Mutations in a nanobody modelled against archaeal diphthine synthase

The target was an archaeal diphthine synthase, a methyltransferase of the diphthamide pathway. The site was a surface of loops and helices bearing both hydrophobic and charged side chains, and the binder was a 125-residue nanobody (VHH). All structures and binding changes were computed, the changes reflecting a model's assessment of each predicted interface, and none was measured.

Target sequence: MLTFIGLGLYDQKDISVKGLEAIREADVVYAEFYTSRLMGATLEDMQELYGKPVKVLMREDVEQHPKDTVLSDAVDKKVVFLTGGDAMVATTHVDLRLRAKKMGIETRLIHGASIQSAVCGLTGLQNYRFGKSATIAFPYKDIISETPYDTILMNKKNGLHTLLFLDIDREKGYMTVNRGIELLLKVEERRKEGAVAGALCVGIARAGSPSPCVRAGRIEELQAFDFGGPLHIMVMPADLHFLEEEALQDLAGLKLG

Starting binder sequence: QVQLQESGGGLVQAGGSLRLSCAASGRTDSIANMGWFRKAPGKEREFVAAIDLFAGTTYYADSVKGRFAFSRDNAKNTVYLQMNSLKPEDTAVYYCVAAVWLGKISFKESNFQYWGQGTQVTVSS

Predicted complex (target, then binder):
Amino acid sequence: MLTFIGLGLYDQKDISVKGLEAIREADVVYAEFYTSRLMGATLEDMQELYGKPVKVLMREDVEQHPKDTVLSDAVDKKVVFLTGGDAMVATTHVDLRLRAKKMGIETRLIHGASIQSAVCGLTGLQNYRFGKSATIAFPYKDIISETPYDTILMNKKNGLHTLLFLDIDREKGYMTVNRGIELLLKVEERRKEGAVAGALCVGIARAGSPSPCVRAGRIEELQAFDFGGPLHIMVMPADLHFLEEEALQDLAGLKLG
Amino acid sequence: QVQLQESGGGLVQAGGSLRLSCAASGRTDSIANMGWFRKAPGKEREFVAAIDLFAGTTYYADSVKGRFAFSRDNAKNTVYLQMNSLKPEDTAVYYCVAAVWLGKISFKESNFQYWGQGTQVTVSS
Repeated sequence: MLTFIGLGLYDQKDISVKGLEAIREADVVYAEFYTSRLMGATLEDMQELYGKPVKVLMREDVEQHPKDTVLSDAVDKKVVFLTGGDAMVATTHVDLRLRAKKMGIETRLIHGASIQSAVCGLTGLQNYRFGKSATIAFPYKDIISETPYDTILMNKKNGLHTLLFLDIDREKGYMTVNRGIELLLKVEERRKEGAVAGALCVGIARAGSPSPCVRAGRIEELQAFDFGGPLHIMVMPADLHFLEEEALQDLAGLKLG
Repeated sequence: QVQLQESGGGLVQAGGSLRLSCAASGRTDSIANMGWFRKAPGKEREFVAAIDLFAGTTYYADSVKGRFAFSRDNAKNTVYLQMNSLKPEDTAVYYCVAAVWLGKISFKESNFQYWGQGTQVTVSS
């Protein structure tokens, strides 16, 4: 049996009671941290809470040869597979689940809090007013991907907000809102289509922590704002509903004027 | 499944300098934090320094701040500890340590899953 468990947003305490119960009944506990990070927990913190050792898997273990670990164990054991956030949101783990089912392995999904829903709660922006999301990637050989810019432009044309994930790279670190803004503005200088210049922007840091940072303002003003430690995420809103505007003023420091 | 190999220890006079190296091999893609602990005779192991390999942030025990400096060579999966202005109380076996990635760095020795065999540093007065 293979149980997928979402770990939530920030630390080991974000796991559901159902998730913790399933871990304690498991024969084998696997986790991956390449899709998301629990910035408020160490591996020891997790293992102390669970009362179980946690075996960390890399992307290759999960995506290329899962039969060597997760799937082989799940044939005759109770296996849990831990993922930050919600296990099926913004991951390829649905493929692993489908492969397990094709092998006759029983699967379960235990949800955790997703950053996608947390952004709505932290900002007051309505979930149904979000369009396609995009990731701002670190430049590759000095080439900046224009996909985030194009996504913002398309969403604004349709009156939709854009959720922007910020890249994580082992050598370049955790992308900040500030670096994301810099990259978007560089694309704007080249494209000049007005998708981001002078636009409203929301930066978010440490969602789910005791000290989250949520700040809204003009994109150029936020470029100098200190959001503090990781993880960061951004929103480029479209036109605001009046309640969304009030929420950004009250919850994210938006100043109209 | 990660192996850590220290080098660069030795005997040095007080006020001198040494540079320790730690090369990681095996499944090094699983490592998010590296650091150093030391064990002096008659004392418990103590934290010396650590680096978050993703953020590049370095951390130092108060007793070594300003005298020790971390650096790294990502191409060689190697970290270095430059130890300047050495004192006799710096005499210890220095252990390279590594922790599996979770995001939060910890200075407790129980949070480091991989340990080198240690290299002796002796500072004479």

Residues are numbered sequentially along each chain, not by an antibody scheme. Mutations always refer to the binder. Each candidate was made from, and compared with, the best design so far, termed the reference.

In the starting model, Arg27 of the binder's CDR1 formed a salt bridge with target Asp61, and Phe54 of CDR2 lay against target Ile168, Asp169, Arg170 and Tyr174. CDR3 met target Phe33, Val56 and the loop from Gly40 to Thr42.

Candidate 1. Ser30Leu, Val100Thr and Asn111Trp weakened predicted binding. In the reference, Ser30 in CDR1 rested on target Met58, while in CDR3 Val100 contacted target Val56 and Asn111 only grazed target Thr42 and Glu44. The candidate could not be placed reliably, so its new contacts were unknown. Added bulk at 30 or 111, or a hydroxyl replacing a methyl at 100, may have been responsible. The starting design remained the reference.

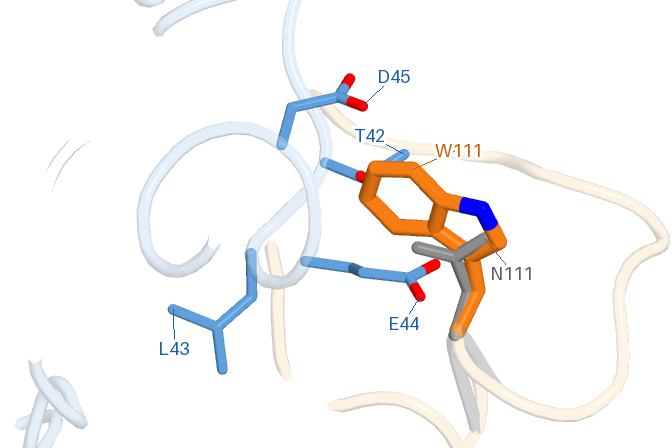
Asn111Trp overlaid on the reference pose near target Thr42, Leu43, Glu44 and Asp45, with the old side chain gray, the new one orange and target residues blue. The close-ups each come from a single predicted structure, whose polar contacts are dashed; the text follows the consensus of the predictions, so the two can differ.

Candidate 2. With Phe54Trp, Trp101Phe and Leu102Pro, the modelled association with the target seemed to improve. In CDR3, Trp101 had contacted only target Phe33, whereas the smaller Phe101 also reached Leu38, Ala41, Thr42, Leu43 and Met46, a largely hydrophobic patch. Pro102 settled against target Phe33 and Arg37, which leucine had merely brushed, and binder Gln113 gained contact with target Leu43. In CDR2, Trp54 kept the packing of Phe54 and added target Arg37, but lost a backbone hydrogen bond to target Gly173. Closer seating of CDR3 was a plausible explanation, although no mutation was tested alone. All three were carried forward.

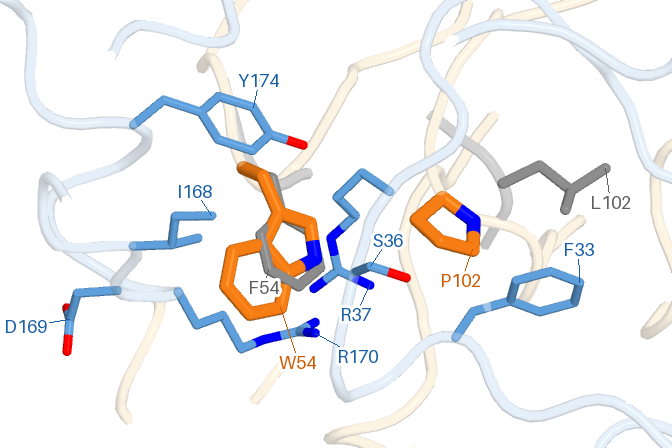
Phe54Trp and Leu102Pro with target Phe33, Arg37, Ile168, Asp169, Arg170 and Tyr174.

Candidate 3. Predicted binding after Phe101Trp, Pro102Phe and Asn111Tyr was far worse than that of the reference. No dependable pose emerged. Phe101 and Pro102 had fitted around target Phe33, and Asn111 had by now formed hydrogen bonds with target Thr42 and Glu44. Larger aromatic side chains might have crowded these CDR3 contacts, and removing proline also released a backbone constraint. The mutations were discarded.

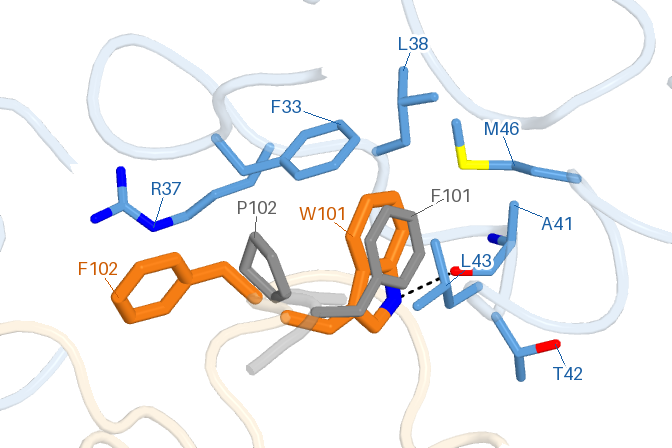
Phe101Trp and Pro102Phe with target Phe33, Arg37, Leu38, Leu43 and Met46.

Candidate 4. Should Phe101Trp, Lys104Gly and Asn111Tyr be adopted, the model predicted, the target would be held much more weakly. Lys104 in CDR3 had lain along target Gly40, Ala41 and Thr42, with backbone hydrogen bonds to target Met39 and Ala41. Glycine could in principle keep those bonds, but offers no side chain for packing and makes a loop more flexible. The binding mode was again uncertain. Failure with Pro102 intact cast suspicion on the mutations shared with candidate 3, without proving either responsible. The reference was unchanged.

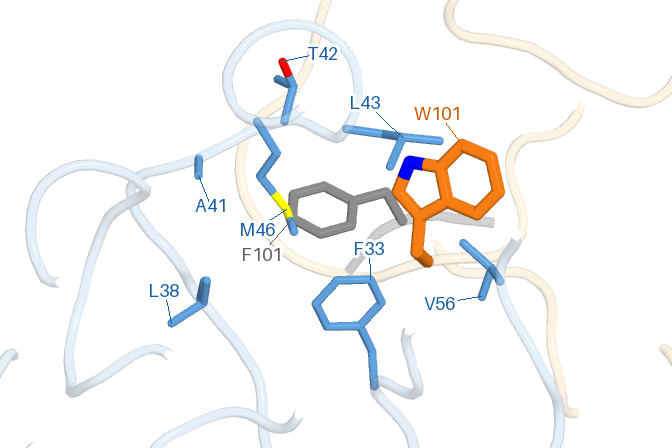
Phe101Trp with target Phe33, Leu38, Ala41, Thr42, Leu43, Met46 and Val56.

Candidate 5. For predicted binding to the target, Asn33Gln, Ile105Val and Asn111Asp were highly beneficial. Binder positions 33 (CDR1) and 105 (CDR3) had no stable target contact before or after. Asp111 kept the hydrogen bond and packing with target Thr42 but no longer engaged Glu44, as might be expected of two carboxylates. Binder Thr28 lost its backbone hydrogen bond to target Arg170. These changes did not explain the gain, which may have involved loop shape. The candidate became the reference, and in its model Pro102 occupied the hydrophobic patch while Phe101 lay against target Phe33 and Arg37.

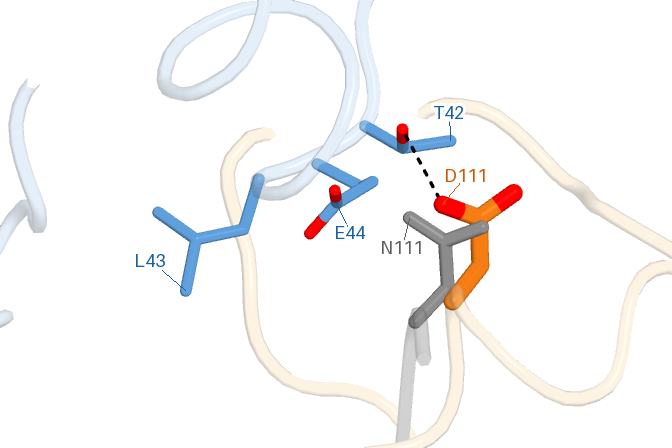
Asn111Asp with target Thr42, Leu43 and Glu44.

Candidate 6. Should the binder carry Asp29Gln, Ser30Gln and Gly103Lys, its affinity was predicted to fall sharply. In CDR1 of the reference, Asp29 formed a salt bridge with target Arg170 and Ser30 rested on target Met58. Gly103 in CDR3 skimmed target Leu38, Met39 and Ala41. The mutations removed the charge needed for that bridge and lengthened side chains close to the target, either of which could have mattered. The model found no trustworthy placement, and the candidate was rejected.

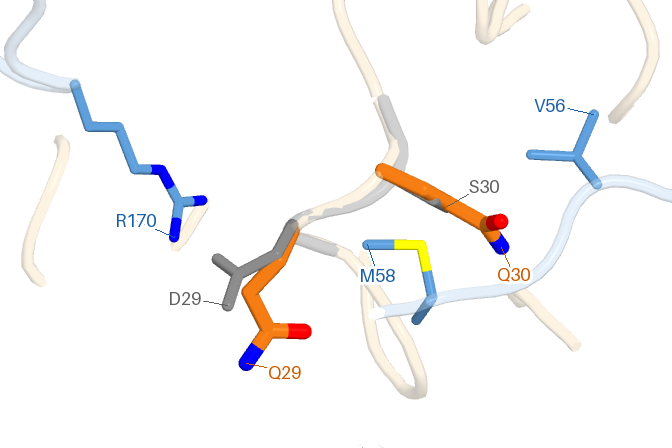
Asp29Gln and Ser30Gln overlaid on the reference pose near target Val56, Met58 and Arg170.

Candidate 7. Pro102Ser, Gly103Asp and Gln113Ser greatly weakened predicted binding. Pro102 had nestled among target Phe33, Leu38, Ala41, Thr42, Leu43 and Met46, with a backbone hydrogen bond to Leu38, and Gln113 had rested on target Leu43. Serine offered less nonpolar surface at both positions, and aspartate put a charge beside the same patch. These were plausible costs, but the pose was too uncertain to confirm them. None of the mutations was kept.

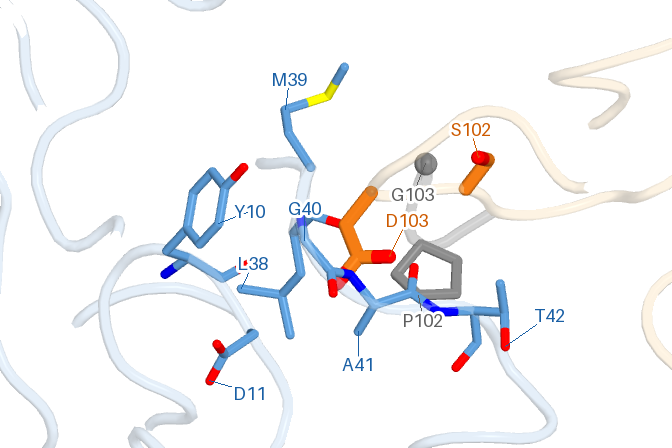
Pro102Ser and Gly103Asp overlaid on the reference pose near target Leu38, Met39, Gly40, Ala41 and Thr42.

Candidate 8. With Asp52Leu, Phe101Leu and Asp111Ser, the modelled association seemed to deteriorate severely. Leucine removed the aromatic ring that had met target Phe33 and Arg37, and serine may have been too short to keep the hydrogen bond from position 111 to target Thr42. Asp52 in CDR2 had no persistent target contact, so any effect there was probably indirect. No reliable complex was obtained, and the reference stood.

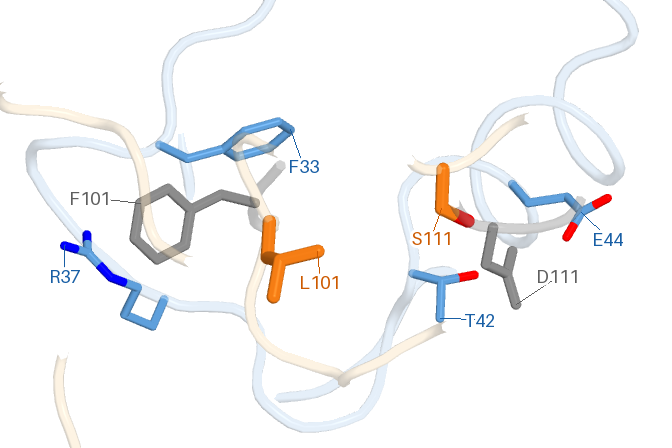
Phe101Leu and Asp111Ser with target Phe33, Arg37, Thr42 and Glu44.

Candidate 9. Predicted binding after Trp54Phe, Phe107Lys and Ser110Arg was better than that of the reference. In CDR3, Ser110 had scarcely reached target Glu44, whereas the long, positive Arg110 lay against it and formed salt bridges with Asp45 and Glu48 on the same acidic helix. The restored Phe54 kept the contacts of tryptophan and added target Gly173. Position 107 in CDR3 made no lasting contact in either form. Charge pairing was the most evident explanation, though it was not isolated. This candidate became the reference.

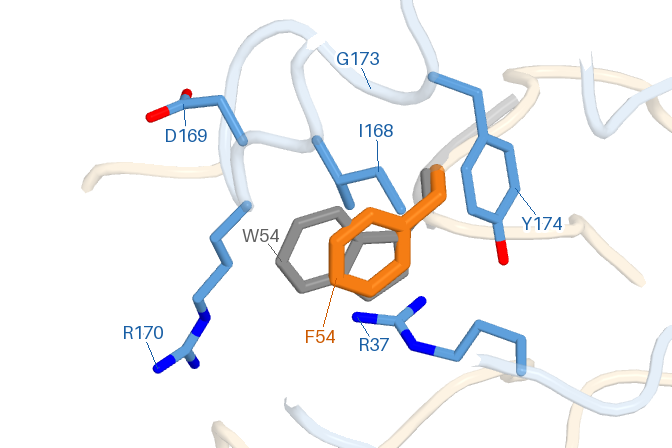
Trp54Phe with target Arg37, Ile168, Asp169, Arg170, Gly173 and Tyr174.

Candidate 10. Should Ser30Asp, Ala99Ser and Arg110Ser be adopted, the target was expected to be held far more weakly. Serine at 110 lost the salt bridges to target Asp45 and Glu48. Asp30 still contacted target Met58, and position 99 in CDR3 remained without a steady partner. Elsewhere, binder Val100 gained target Val56 and Met58, and Phe54 exchanged target Gly173 for Arg37, while Asp29 left target Met58 and Phe101 left target Arg37. The result was consistent with an important role for Arg110, although other changes accompanied its removal. The reference was retained.

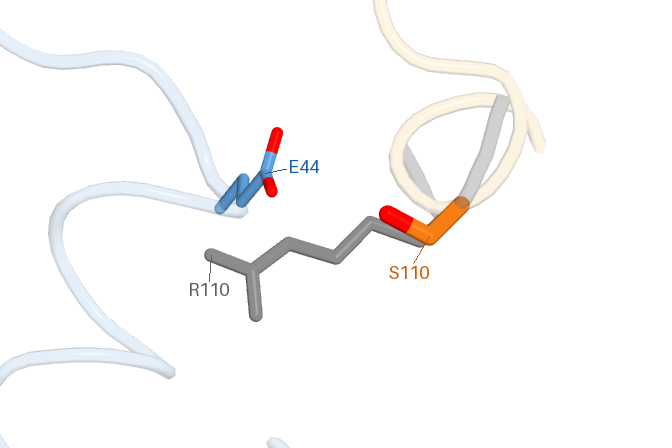
Arg110Ser near target Glu44, with the reference binder overlaid on the candidate's pose.

Candidate 11. For predicted binding, Asp29Tyr, Leu53Glu and Gly103Phe were very harmful. In this reference, Asp29 rested on target Met58, Leu53 in CDR2 lightly touched target Arg170, and Gly103 passed close to target Leu38, Met39 and Ala41. Glutamate might have paired with that arginine, but the model gave no credible pose in which to check. Aromatic rings at 29 and 103 may have been difficult to accommodate. The candidate was set aside.

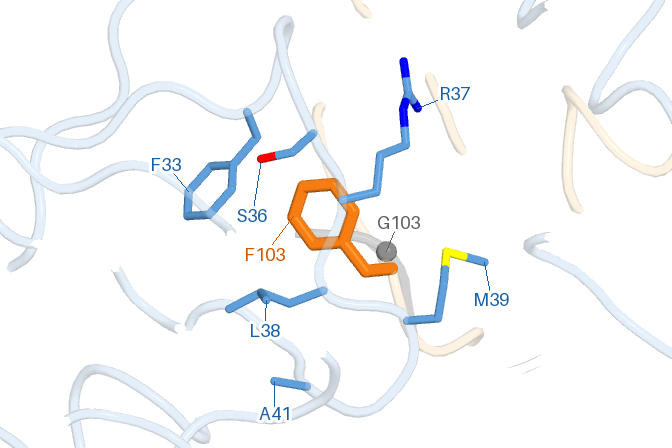
Gly103Phe with target Phe33, Ser36, Arg37, Leu38, Met39 and Ala41.

Candidate 12. Should the binder carry Leu53Ile, Phe101Trp and Lys104Tyr, its computed affinity would drop steeply. Isoleucine was a modest change at a marginal contact with target Arg170. The other mutations enlarged the ring against target Phe33 and Arg37 and replaced the flexible lysine lying along target Gly40 to Thr42. As in the other candidates restoring Trp101, placement was unresolved. The starting design had accommodated that tryptophan, so any intolerance presumably depended on its neighbors. The reference did not change.

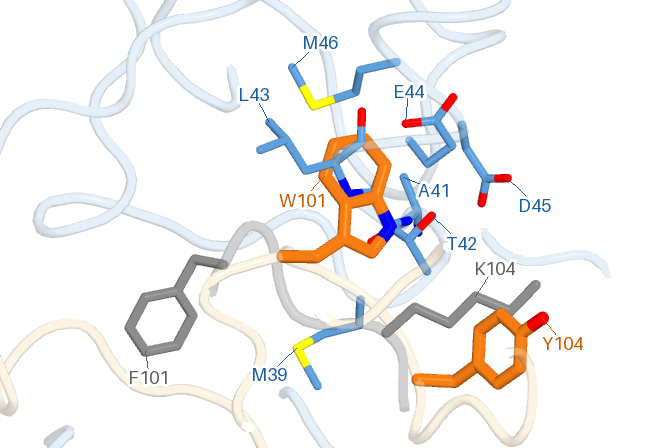
Lys104Tyr and Phe101Trp overlaid on the reference pose near target Met39, Ala41, Thr42, Leu43 and Met46.

Candidate 13. Arg110Ser, Asp111Ser and Gln113Ala markedly weakened predicted binding. This stretch of CDR3 lost its salt bridges to target Asp45 and Glu48, its hydrogen bond to Thr42 and its packing on Leu43, leaving only faint contact with Glu44. Other contacts shifted much as in candidate 10, and Phe101 gained target Ala41. The shorter side chains apparently could not reach their former partners, and the mutations were not kept.

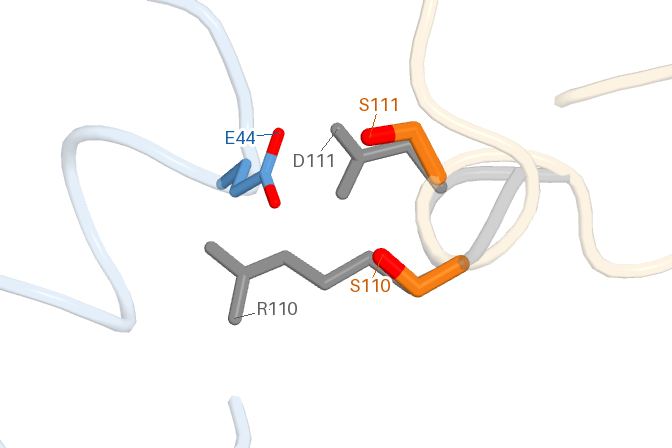
Arg110Ser and Asp111Ser near target Glu44, with the reference binder overlaid on the candidate's pose.

Candidate 14. With Asp29Glu, Phe54His and Ala55Val, the predicted association seemed to deteriorate substantially. Glu29 stayed on target Met58 but brought its negative charge near target Glu60. The smaller, more polar His54 kept target Arg170, Gly173 and Tyr174 but lost Ile168 and Asp169. Val55, though larger than alanine, hardly touched target Tyr174, on which Ala55 had rested. Charge repulsion and poorer CDR2 packing could both have contributed. The reference was kept.

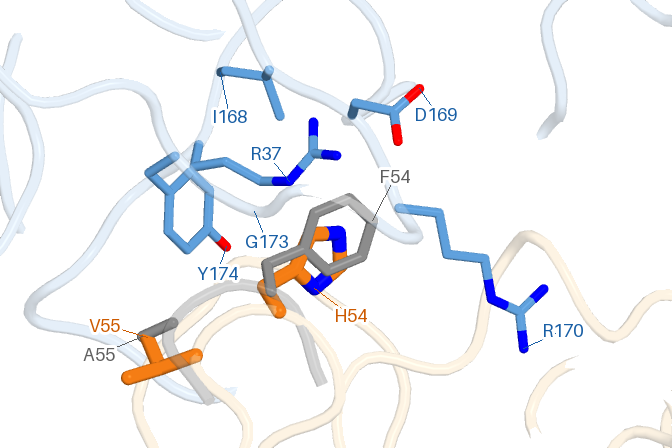
Phe54His and Ala55Val with target Ile168, Asp169, Arg170, Gly173 and Tyr174.

Candidate 15. Predicted binding after Asp29Phe, Phe54Tyr and Gly103Met was much worse than that of the reference. Phe29 still lay on target Met58, and Tyr54 preserved most of the phenylalanine contacts, meeting target Gly173 through a backbone hydrogen bond instead of packing. Met103 gained packing on target Arg37 and Met39, but binder Pro102 lost its backbone hydrogen bond to target Leu38. A side chain at 103 may therefore have displaced the CDR3 backbone, although the contacts only partly accounted for so large a loss. The candidate was not adopted.

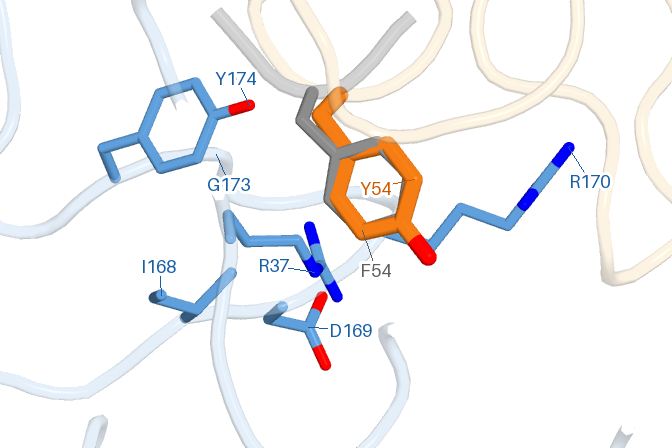
Phe54Tyr with target Arg37, Ile168, Asp169, Arg170, Gly173 and Tyr174.

The best design overall was candidate 9, which had a confidently modelled interface and was predicted to bind far better than the starting design. It carried Asn33Gln, Trp101Phe, Leu102Pro, Ile105Val, Phe107Lys, Ser110Arg and Asn111Asp, with position 54 returned to phenylalanine.

Final binder sequence: QVQLQESGGGLVQAGGSLRLSCAASGRTDSIAQMGWFRKAPGKEREFVAAIDLFAGTTYYADSVKGRFAFSRDNAKNTVYLQMNSLKPEDTAVYYCVAAVFPGKVSKKERDFQYWGQGTQVTVSS

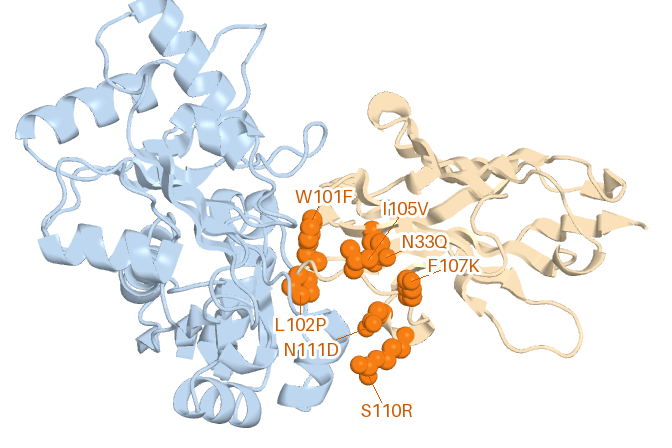
The whole final complex, with the target pale blue, the binder pale orange and side chains differing from the start shown as orange spheres.

Because mutations were always combined, preferences at individual positions remained inferences. The predictions favored a CDR3 with Phe101 against target Phe33 and Arg37, a compact Pro102 in the hydrophobic patch formed by target Phe33, Leu38, Leu43 and Met46, glycine at 103, and Lys104 along target Gly40 to Thr42. At the target's acidic helix, they favored a long positive side chain, Arg110, reaching Asp45 and Glu48, with Asp111 hydrogen-bonded to target Thr42 and Gln113 on target Leu43. In CDR2, they favored phenylalanine or tryptophan at 54 against target Ile168 to Tyr174, beside a small Ala55. In CDR1, the favored design paired Arg27 with target Asp61 and kept the short Asp29 and Ser30 at target Met58, while Thr28 and framework Asn77 hydrogen-bonded to target Arg170.

The predictions disfavored combinations that placed any tested side chain at 103, replaced Asp29, Ser30, Pro102 or Lys104, restored tryptophan at 101, put an aromatic residue at 111, or shortened positions 110, 111 or 113.